The target is the archaeal 50S ribosomal protein L35Ae, a component of the large ribosomal subunit. The site of interest spreads across several of its strands, the neighbouring loops and a small helical stretch, mixing hydrophobic patches with histidine and lysine side chains.

Target sequence: MPKKIEAWIVNFRLGGKRVYPKQLILKVKDEYEKDADPNKMLGSRVEIPWIHETFIGKITKKHGKHHWLATFRKGLPGQVLGHTVYIYLRD

The starting design is a minibinder of 76 residues: SWKRIERIIRREFRRLGYKVKIARFKGQLPVELTDKEGDVYYLPFLNKKHLNKLEKFFSKEKREEFKEIFEKLRQQ

Predicted structure:
Amino acid sequence: MPKKIEAWIVNFRLGGKRVYPKQLILKVKDEYEKDADPNKMLGSRVEIPWIHETFIGKITKKHGKHHWLATFRKGLPGQVLGHTVYIYLRD
Amino acid sequence: SWKRIERIIRREFRRLGYKVKIARFKGQLPVELTDKEGDVYYLPFLNKKHLNKLEKFFSKEKREEFKEIFEKLRQQ
Repeated sequence: MPKKIEAWIVNFRLGGKRVYPKQLILKVKDEYEKDADPNKMLGSRVEIPWIHETFIGKITKKHGKHHWLATFRKGLPGQVLGHTVYIYLRD
Repeated sequence: SWKRIERIIRREFRRLGYKVKIARFKGQLPVELTDKEGDVYYLPFLNKKHLNKLEKFFSKEKREEFKEIFEKLRQQ
């Protein structure tokens, strides 16, 4: 059974002058830091429950020392910032 | 307004030695902070209501370092 952990949506990925609307930067919540094994995080499914749909994506890479990058099929509303994402760890 | 908040963020974090990247996107103000060592930190800044929750995104050390800036932002 996949283990479900939680992360904060701390930002959209930023380029020079642009924002990447399908890419979110995540910080695993403190209570789940021990569970965020790099081998299990990469490729894991992520979900953001929203009013009319659940946004689906996956962890694509480690982002710096403290964060993870998740990529979604479609652009996300800005209001997702500061909300929880659920990560379904592989294995 | 976003303009005033942006000016405070650029000025105050630059004074602490951070590189500051700000964008406006879908009614939000995404902020990226890069310290001298290359470590990156983020402000998921939605509106004034969420300023009191910023501390949960940072370590104790960073919360203390940014304390006065967060207080200034709350007064806007």

The binder meets the site mainly through its three strands and second helix. All structures and binding effects here are inferred by computation, not observed in experiments. Each trial makes one mutation in the parent, meaning the best design so far, and is judged against that parent. Mutations always refer to the binder.

## Trial 1: p.Glu32Asp

Glu32, on the binder's second strand, only grazes the target's Asn11 and Leu14. Shortening it to aspartate keeps the negative charge, and the design ranks about level with the parent. The variant has no reliably modelled position on the target, so its contacts are unknown. The parent is unchanged.

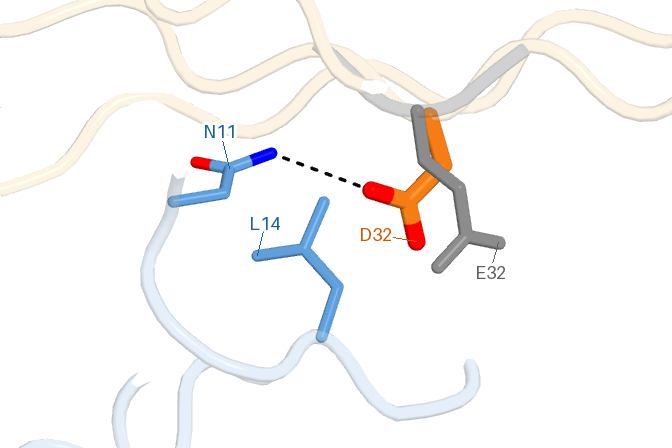
The p.Glu32Asp mutation beside target Asn11 and Leu14, with the old side chain gray, the new one orange and target residues blue. These views use one predicted model apiece and draw its polar contacts as dashes; the description keeps to bonds found in a majority of the models.

## Trial 2: p.Phe57Val

From the second helix, the binder's Phe57 rests against target Trp8, Val10 and Gly82. With valine in its place, the design underperforms in silico and is set aside. No dependable complex emerges, but valine is probably too short to cover the hydrophobic patch that the ring reaches.

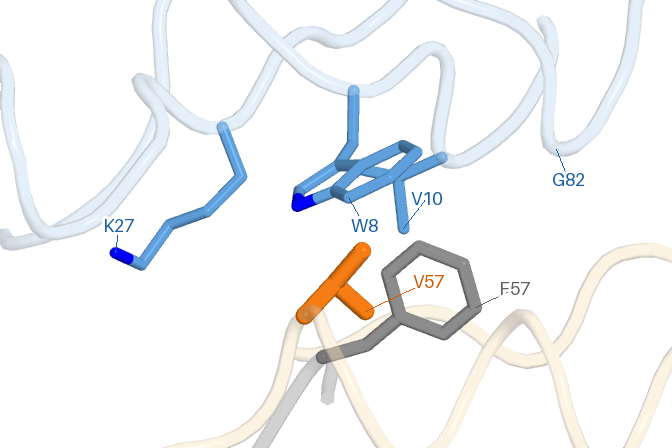
The p.Phe57Val mutation with target Trp8, Val10, Lys27 and Gly82.

## Trial 3: p.Phe25Tyr

The binder's Phe25, on the first strand, lies against a nonpolar cluster of target Phe12, Val19 and Pro21. Adding a hydroxyl to its ring is predicted to be harmless, though no improvement, so the parent stays. The binding geometry is uncertain; retaining the aromatic ring may be what makes the change tolerable.

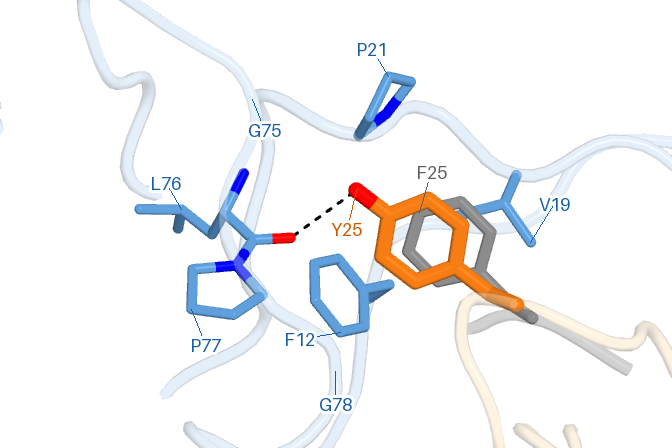
The p.Phe25Tyr mutation near target Phe12, Val19, Pro21 and Leu76.

## Trial 4: p.Phe57Tyr

Tyrosine now replaces the helical Phe57, the binder residue that covers target Trp8, Val10 and Gly82. The ranking hardly moves, and phenylalanine is retained. Tyr57 still contacts Trp8 and Val10, though not Gly82. Read alongside the valine result, this suggests that a ring spanning Trp8 and Val10 matters more than the glycine contact.

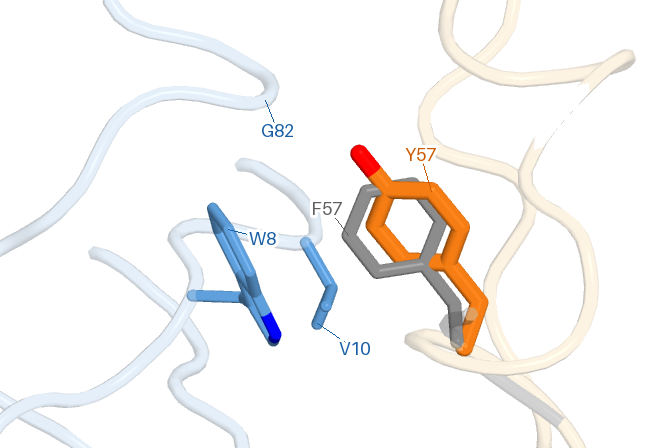
The p.Phe57Tyr mutation with target Trp8, Val10 and Gly82.

## Trial 5: p.Val31Trp

Val31, on the binder's second strand, hydrogen-bonds through its backbone to target Asn11. Tryptophan here is predicted to be harmful and is not kept. The model cannot place this variant with confidence. A backbone bond needs no large side chain, and the bulky indole may disturb the strand that presents it.

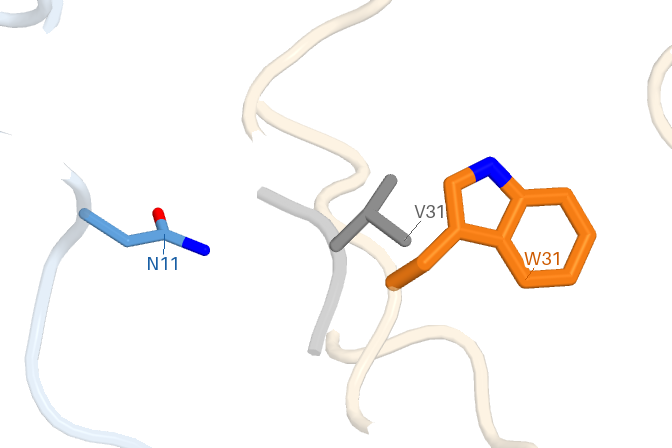
The p.Val31Trp mutation next to target Asn11.

## Trial 6: p.Leu43Phe

On the binder's third strand, Leu43 makes only glancing contact with target Val10 and Asn11. Exchanging it for phenylalanine neither outperforms nor underperforms the parent in silico, and leucine stays. The resulting complex is too uncertain to interpret, although a side chain so little involved might be expected to tolerate another hydrophobic residue.

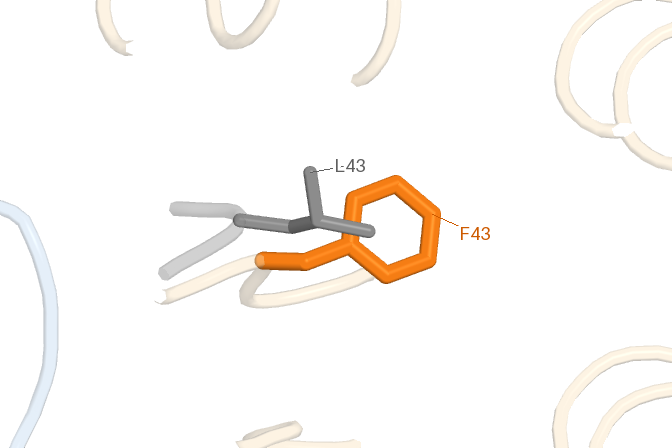
The p.Leu43Phe mutation, with no target residue near enough to be drawn.

## Trial 7: p.Tyr42Lys

The binder's Tyr42, also on the third strand, nestles among target Val10, Asn11, Ile25, His63 and His67, and hydrogen-bonds to His63. The lysine variant ranks lower and is dropped. Its placement is unresolved, but a flexible, charged chain seems a poor substitute for a ring that offers both a broad packing face and a hydroxyl.

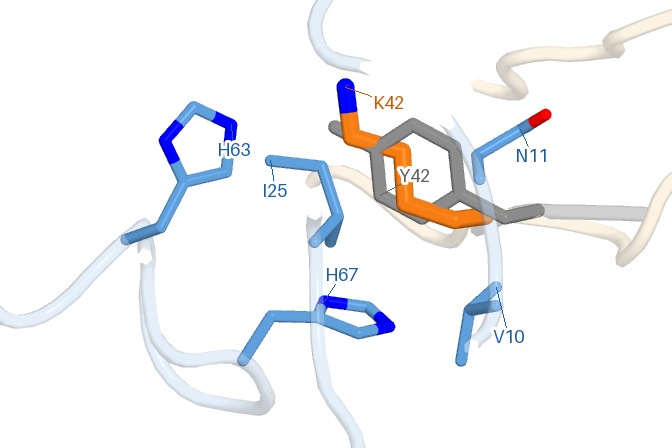
The p.Tyr42Lys mutation among target Val10, Asn11, Ile25, His63 and His67.

## Trial 8: p.Phe25Trp

This mutation enlarges the binder's ring at position 25, which faces target Phe12, Val19 and Pro21. The predicted effect is neutral, leaving the parent in place. As with tyrosine, there is no trustworthy model of the contacts. The position appears to accept different aromatics without rewarding extra size.

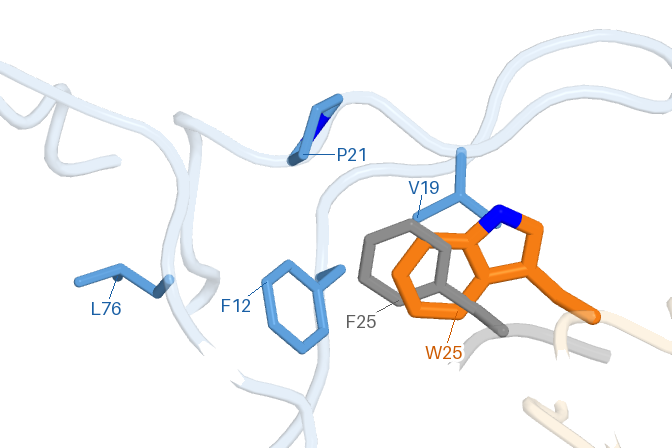
The p.Phe25Trp mutation with target Phe12, Val19, Pro21 and Leu76.

## Trial 9: p.Phe25Ile

Isoleucine keeps binder position 25 hydrophobic but removes the ring that meets target Phe12, Val19 and Pro21. This design ranks below the parent and goes no further. Its bound arrangement is uncertain, yet the contrast with tyrosine and tryptophan suggests that a flat aromatic shape matters beyond hydrophobicity alone.

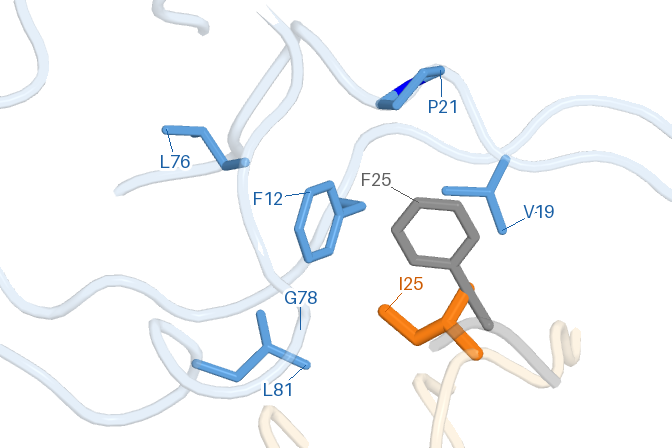
The p.Phe25Ile mutation near target Phe12, Val19, Pro21 and Leu81.

## Trial 10: p.Asp39Arg

Asp39, on the binder's third strand, leans against target Lys65 and forms a salt bridge with it. Reversing the charge with arginine underperforms in silico, so aspartate remains. No convincing complex is available, but the likely cause is electrostatic: an attractive pair gives way to neighbouring positive charges.

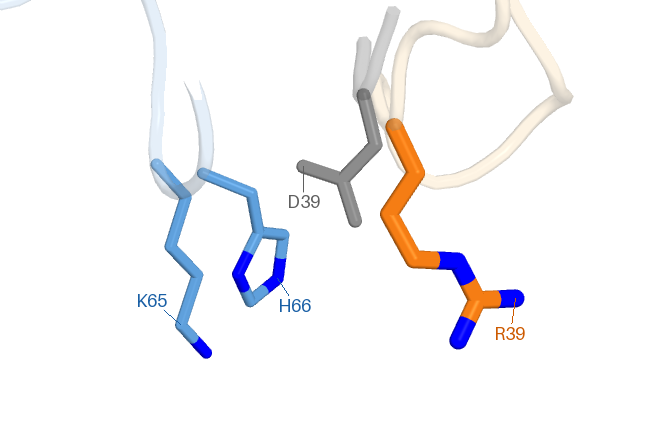
The p.Asp39Arg mutation beside target Lys65 and His66.

## Trial 11: p.Gln28Trp

The binder's Gln28, on the second strand, touches target Gly78 and Leu81. A tryptophan here ranks much the same and is not adopted. Trp28 meets the same target residues, while the binder's Pro44 picks up a contact with Leu81. The larger side chain reaches no new partner, which may be why it earns nothing.

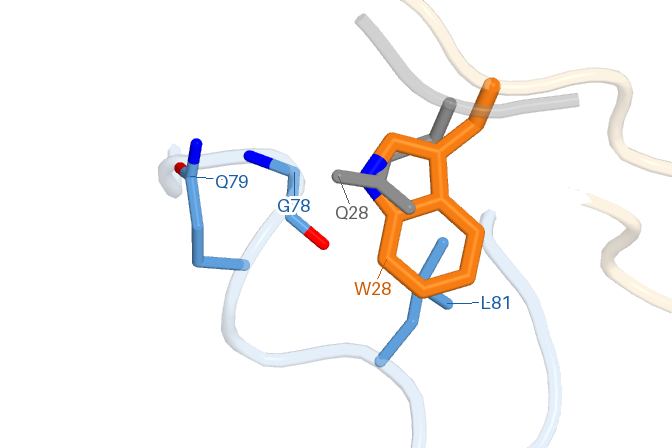
The p.Gln28Trp mutation with target Gly78, Gln79 and Leu81.

## Trial 12: p.Pro44Trp

Pro44, on the binder's third strand, contacts target Val10. Replacing this compact residue with tryptophan outperforms the parent in silico, and the variant becomes the new parent.

Trp44 keeps the Val10 contact and extends to target Leu81 and Gly82. Elsewhere, the binder's Leu43 gains a backbone hydrogen bond to target Asn11. Binder Gln28 trades its packing against Gly78 and Leu81 for a hydrogen bond to the Gly78 backbone, and binder Tyr42 stops packing against target His63. The indole probably helps by covering more hydrophobic surface, though removing proline may also let the strand settle differently.

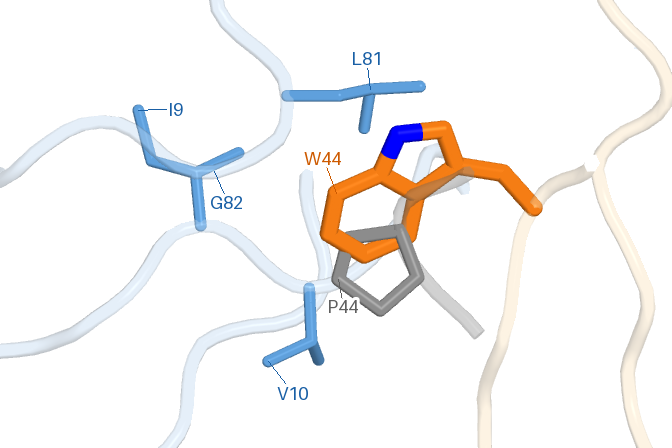
The p.Pro44Trp mutation with target Ile9, Val10, Leu81 and Gly82.

## Trial 13: p.Glu32Asp

In the parent carrying Trp44, the binder's Glu32 just brushes target Leu14 and His63. Shortening it to aspartate is predicted to be harmful in this setting, and glutamate is kept. Asp32 packs against Leu14, and the binder's Lys21 gains contacts with target Leu14 and Gly15. These gains do not explain the decline. The same mutation is neutral in the starting design, so its effect seems to depend on its surroundings.

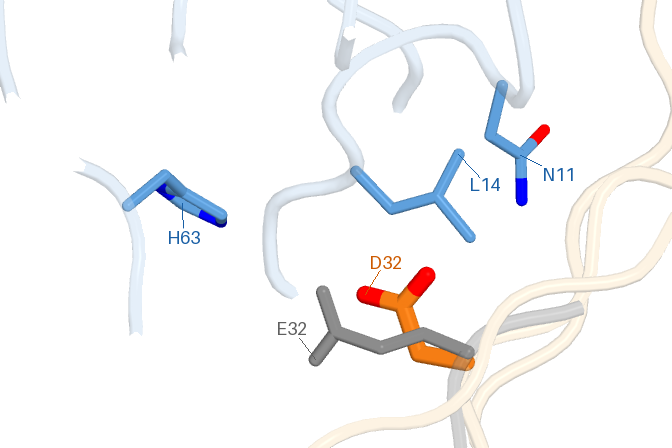
The p.Glu32Asp mutation near target Asn11, Leu14 and His63.

## Trial 14: p.Asp39Glu

Glutamate lengthens the binder's Asp39, the salt-bridge partner of target Lys65, while preserving its charge. The change is predicted to be harmless but brings no advantage, and the parent stands. Glu39 still lies against Lys65, with a hydrogen bond to target His66 replacing the salt bridge. Given the arginine result, an acidic group seems to suit this loop even when its exact pairing changes.

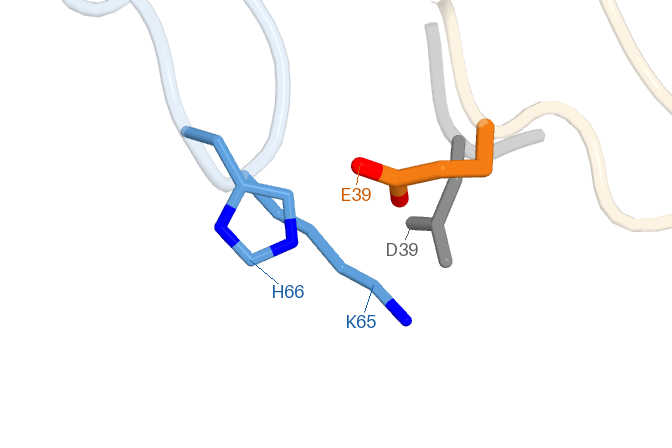
The p.Asp39Glu mutation beside target Lys65 and His66.

## Trial 15: p.Pro30Gln

Pro30, on the binder's second strand, sits against target Leu14. The glutamine variant ranks lower than the parent and is discarded. The model gives it no dependable position, but a polar amide may be a poor match for this nonpolar surface.

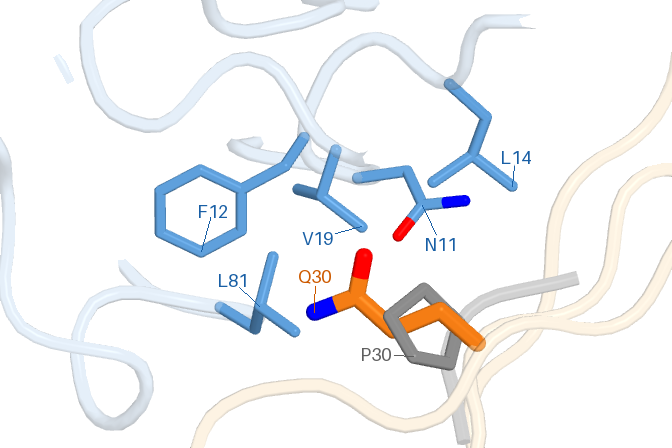
The p.Pro30Gln mutation with target Asn11, Phe12, Leu14, Val19 and Leu81.

## Trial 16: p.Pro30Leu

Leucine is next to replace the binder's Pro30 opposite target Leu14. The design ranks higher and takes over as parent, carrying Trp44 with it. Leu30 retains Leu14 and also reaches target Phe12 and Val19, joining the cluster that binder Phe25 covers. Since glutamine also removes the proline yet ranks lower, the benefit probably comes from hydrophobic packing rather than backbone freedom alone.

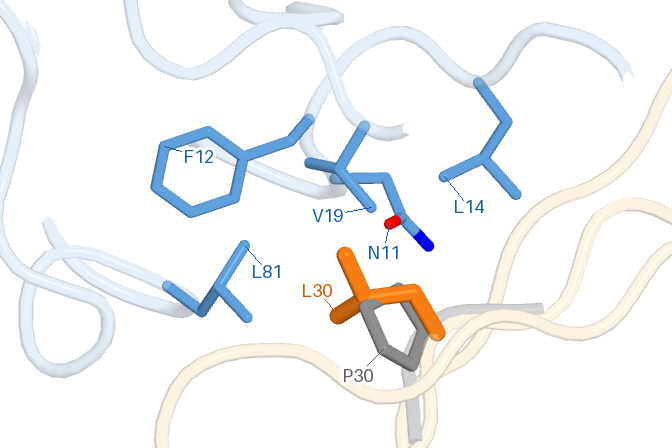
The p.Pro30Leu mutation with target Asn11, Phe12, Leu14, Val19 and Leu81.

## Trial 17: p.Val40Tyr

Val40, on the binder's third strand, scarcely reaches target His66 and His67. Tyrosine here is predicted to be helpful and joins Leu30 and Trp44 in a new parent. Tyr40 lies against target His63 and Gly64. Its longer, flat side chain plausibly spans a gap that valine leaves open, and glycine, having no side chain, allows a ring to approach closely.

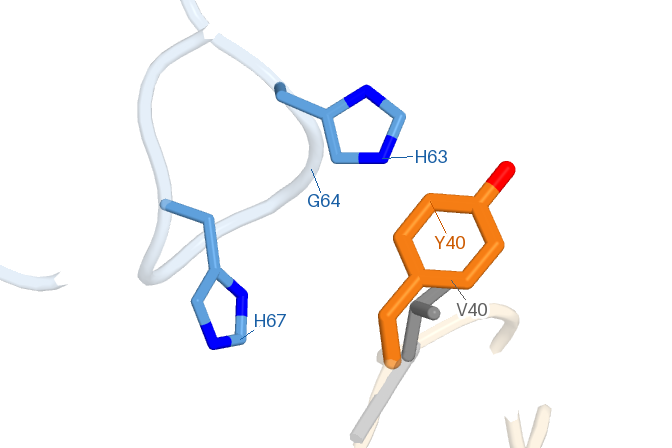
The p.Val40Tyr mutation with target His63, Gly64 and His67.

## Trial 18: p.Phe25Ile

With Leu30, Tyr40 and Trp44 present, the binder's Phe25 still contacts target Phe12, Val19 and Pro21. Changing it to isoleucine underperforms in silico by a wide margin, and the parent is retained. Ile25 of the binder keeps Phe12 and Val19 but loses Pro21. Binder Leu30 gains a contact with target Asn11, while binder Tyr42 loses the packing against target His63 that it has in this parent. Aromatic rings often stack well on proline, so the missing Pro21 contact may contribute to the drop.

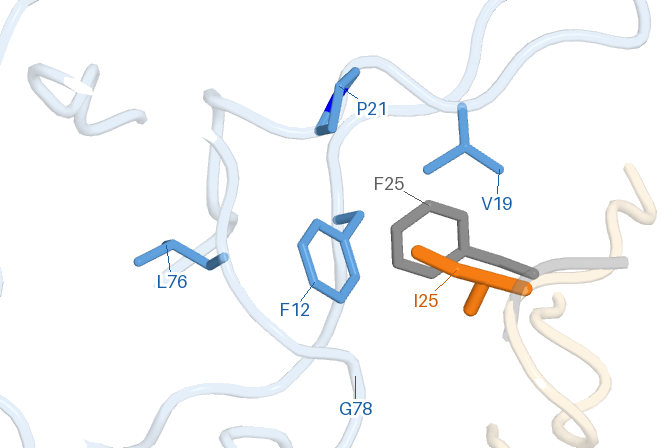
The p.Phe25Ile mutation with target Phe12, Val19, Pro21, Leu76 and Gly78.

## The final design

The best design is the parent established in trial 17, combining p.Pro30Leu, p.Val40Tyr and p.Pro44Trp. It ranks far higher than the starting design, and its interface is modelled with confidence.

Final sequence: SWKRIERIIRREFRRLGYKVKIARFKGQLLVELTDKEGDYYYLWFLNKKHLNKLEKFFSKEKREEFKEIFEKLRQQ

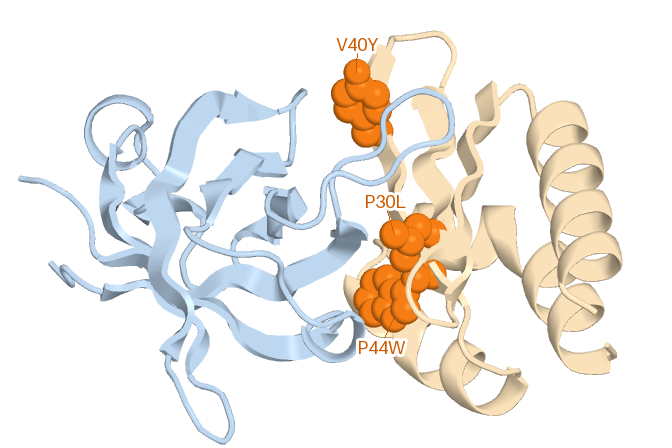
The whole final complex, with the target pale blue, the binder pale orange and the side chains that differ from the start as orange spheres.

## What this target wants from a binder

The predictions favor broad hydrophobic coverage of two target surfaces. The cluster of Phe12, Leu14, Val19 and Pro21 suits an aromatic at binder position 25 together with leucine at 30. The patch of Trp8, Val10, Leu81 and Gly82 suits tryptophan at binder position 44 and phenylalanine or tyrosine at 57. Around target His63 to His67, the favored binder residues are tyrosines at 40 and 42 and an acid at 39, facing Lys65.

Hydrogen bonds complete the modelled interface. The backbones of binder Val31 and Leu43 bond to target Asn11, while binder Lys26 and Gln28 bond to the backbones of target Leu76 and Gly78, respectively.

The predictions argue against swapping the rings at binder positions 25 and 57 for smaller branched side chains, and against lysine at 42, arginine at 39, glutamine at 30, tryptophan at 31 and, once Trp44 is present, aspartate at 32. Extra bulk at 25, 28 or 43 brings no predicted gain. Larger side chains are favored where they reach additional target surface, as at 30, 40 and 44.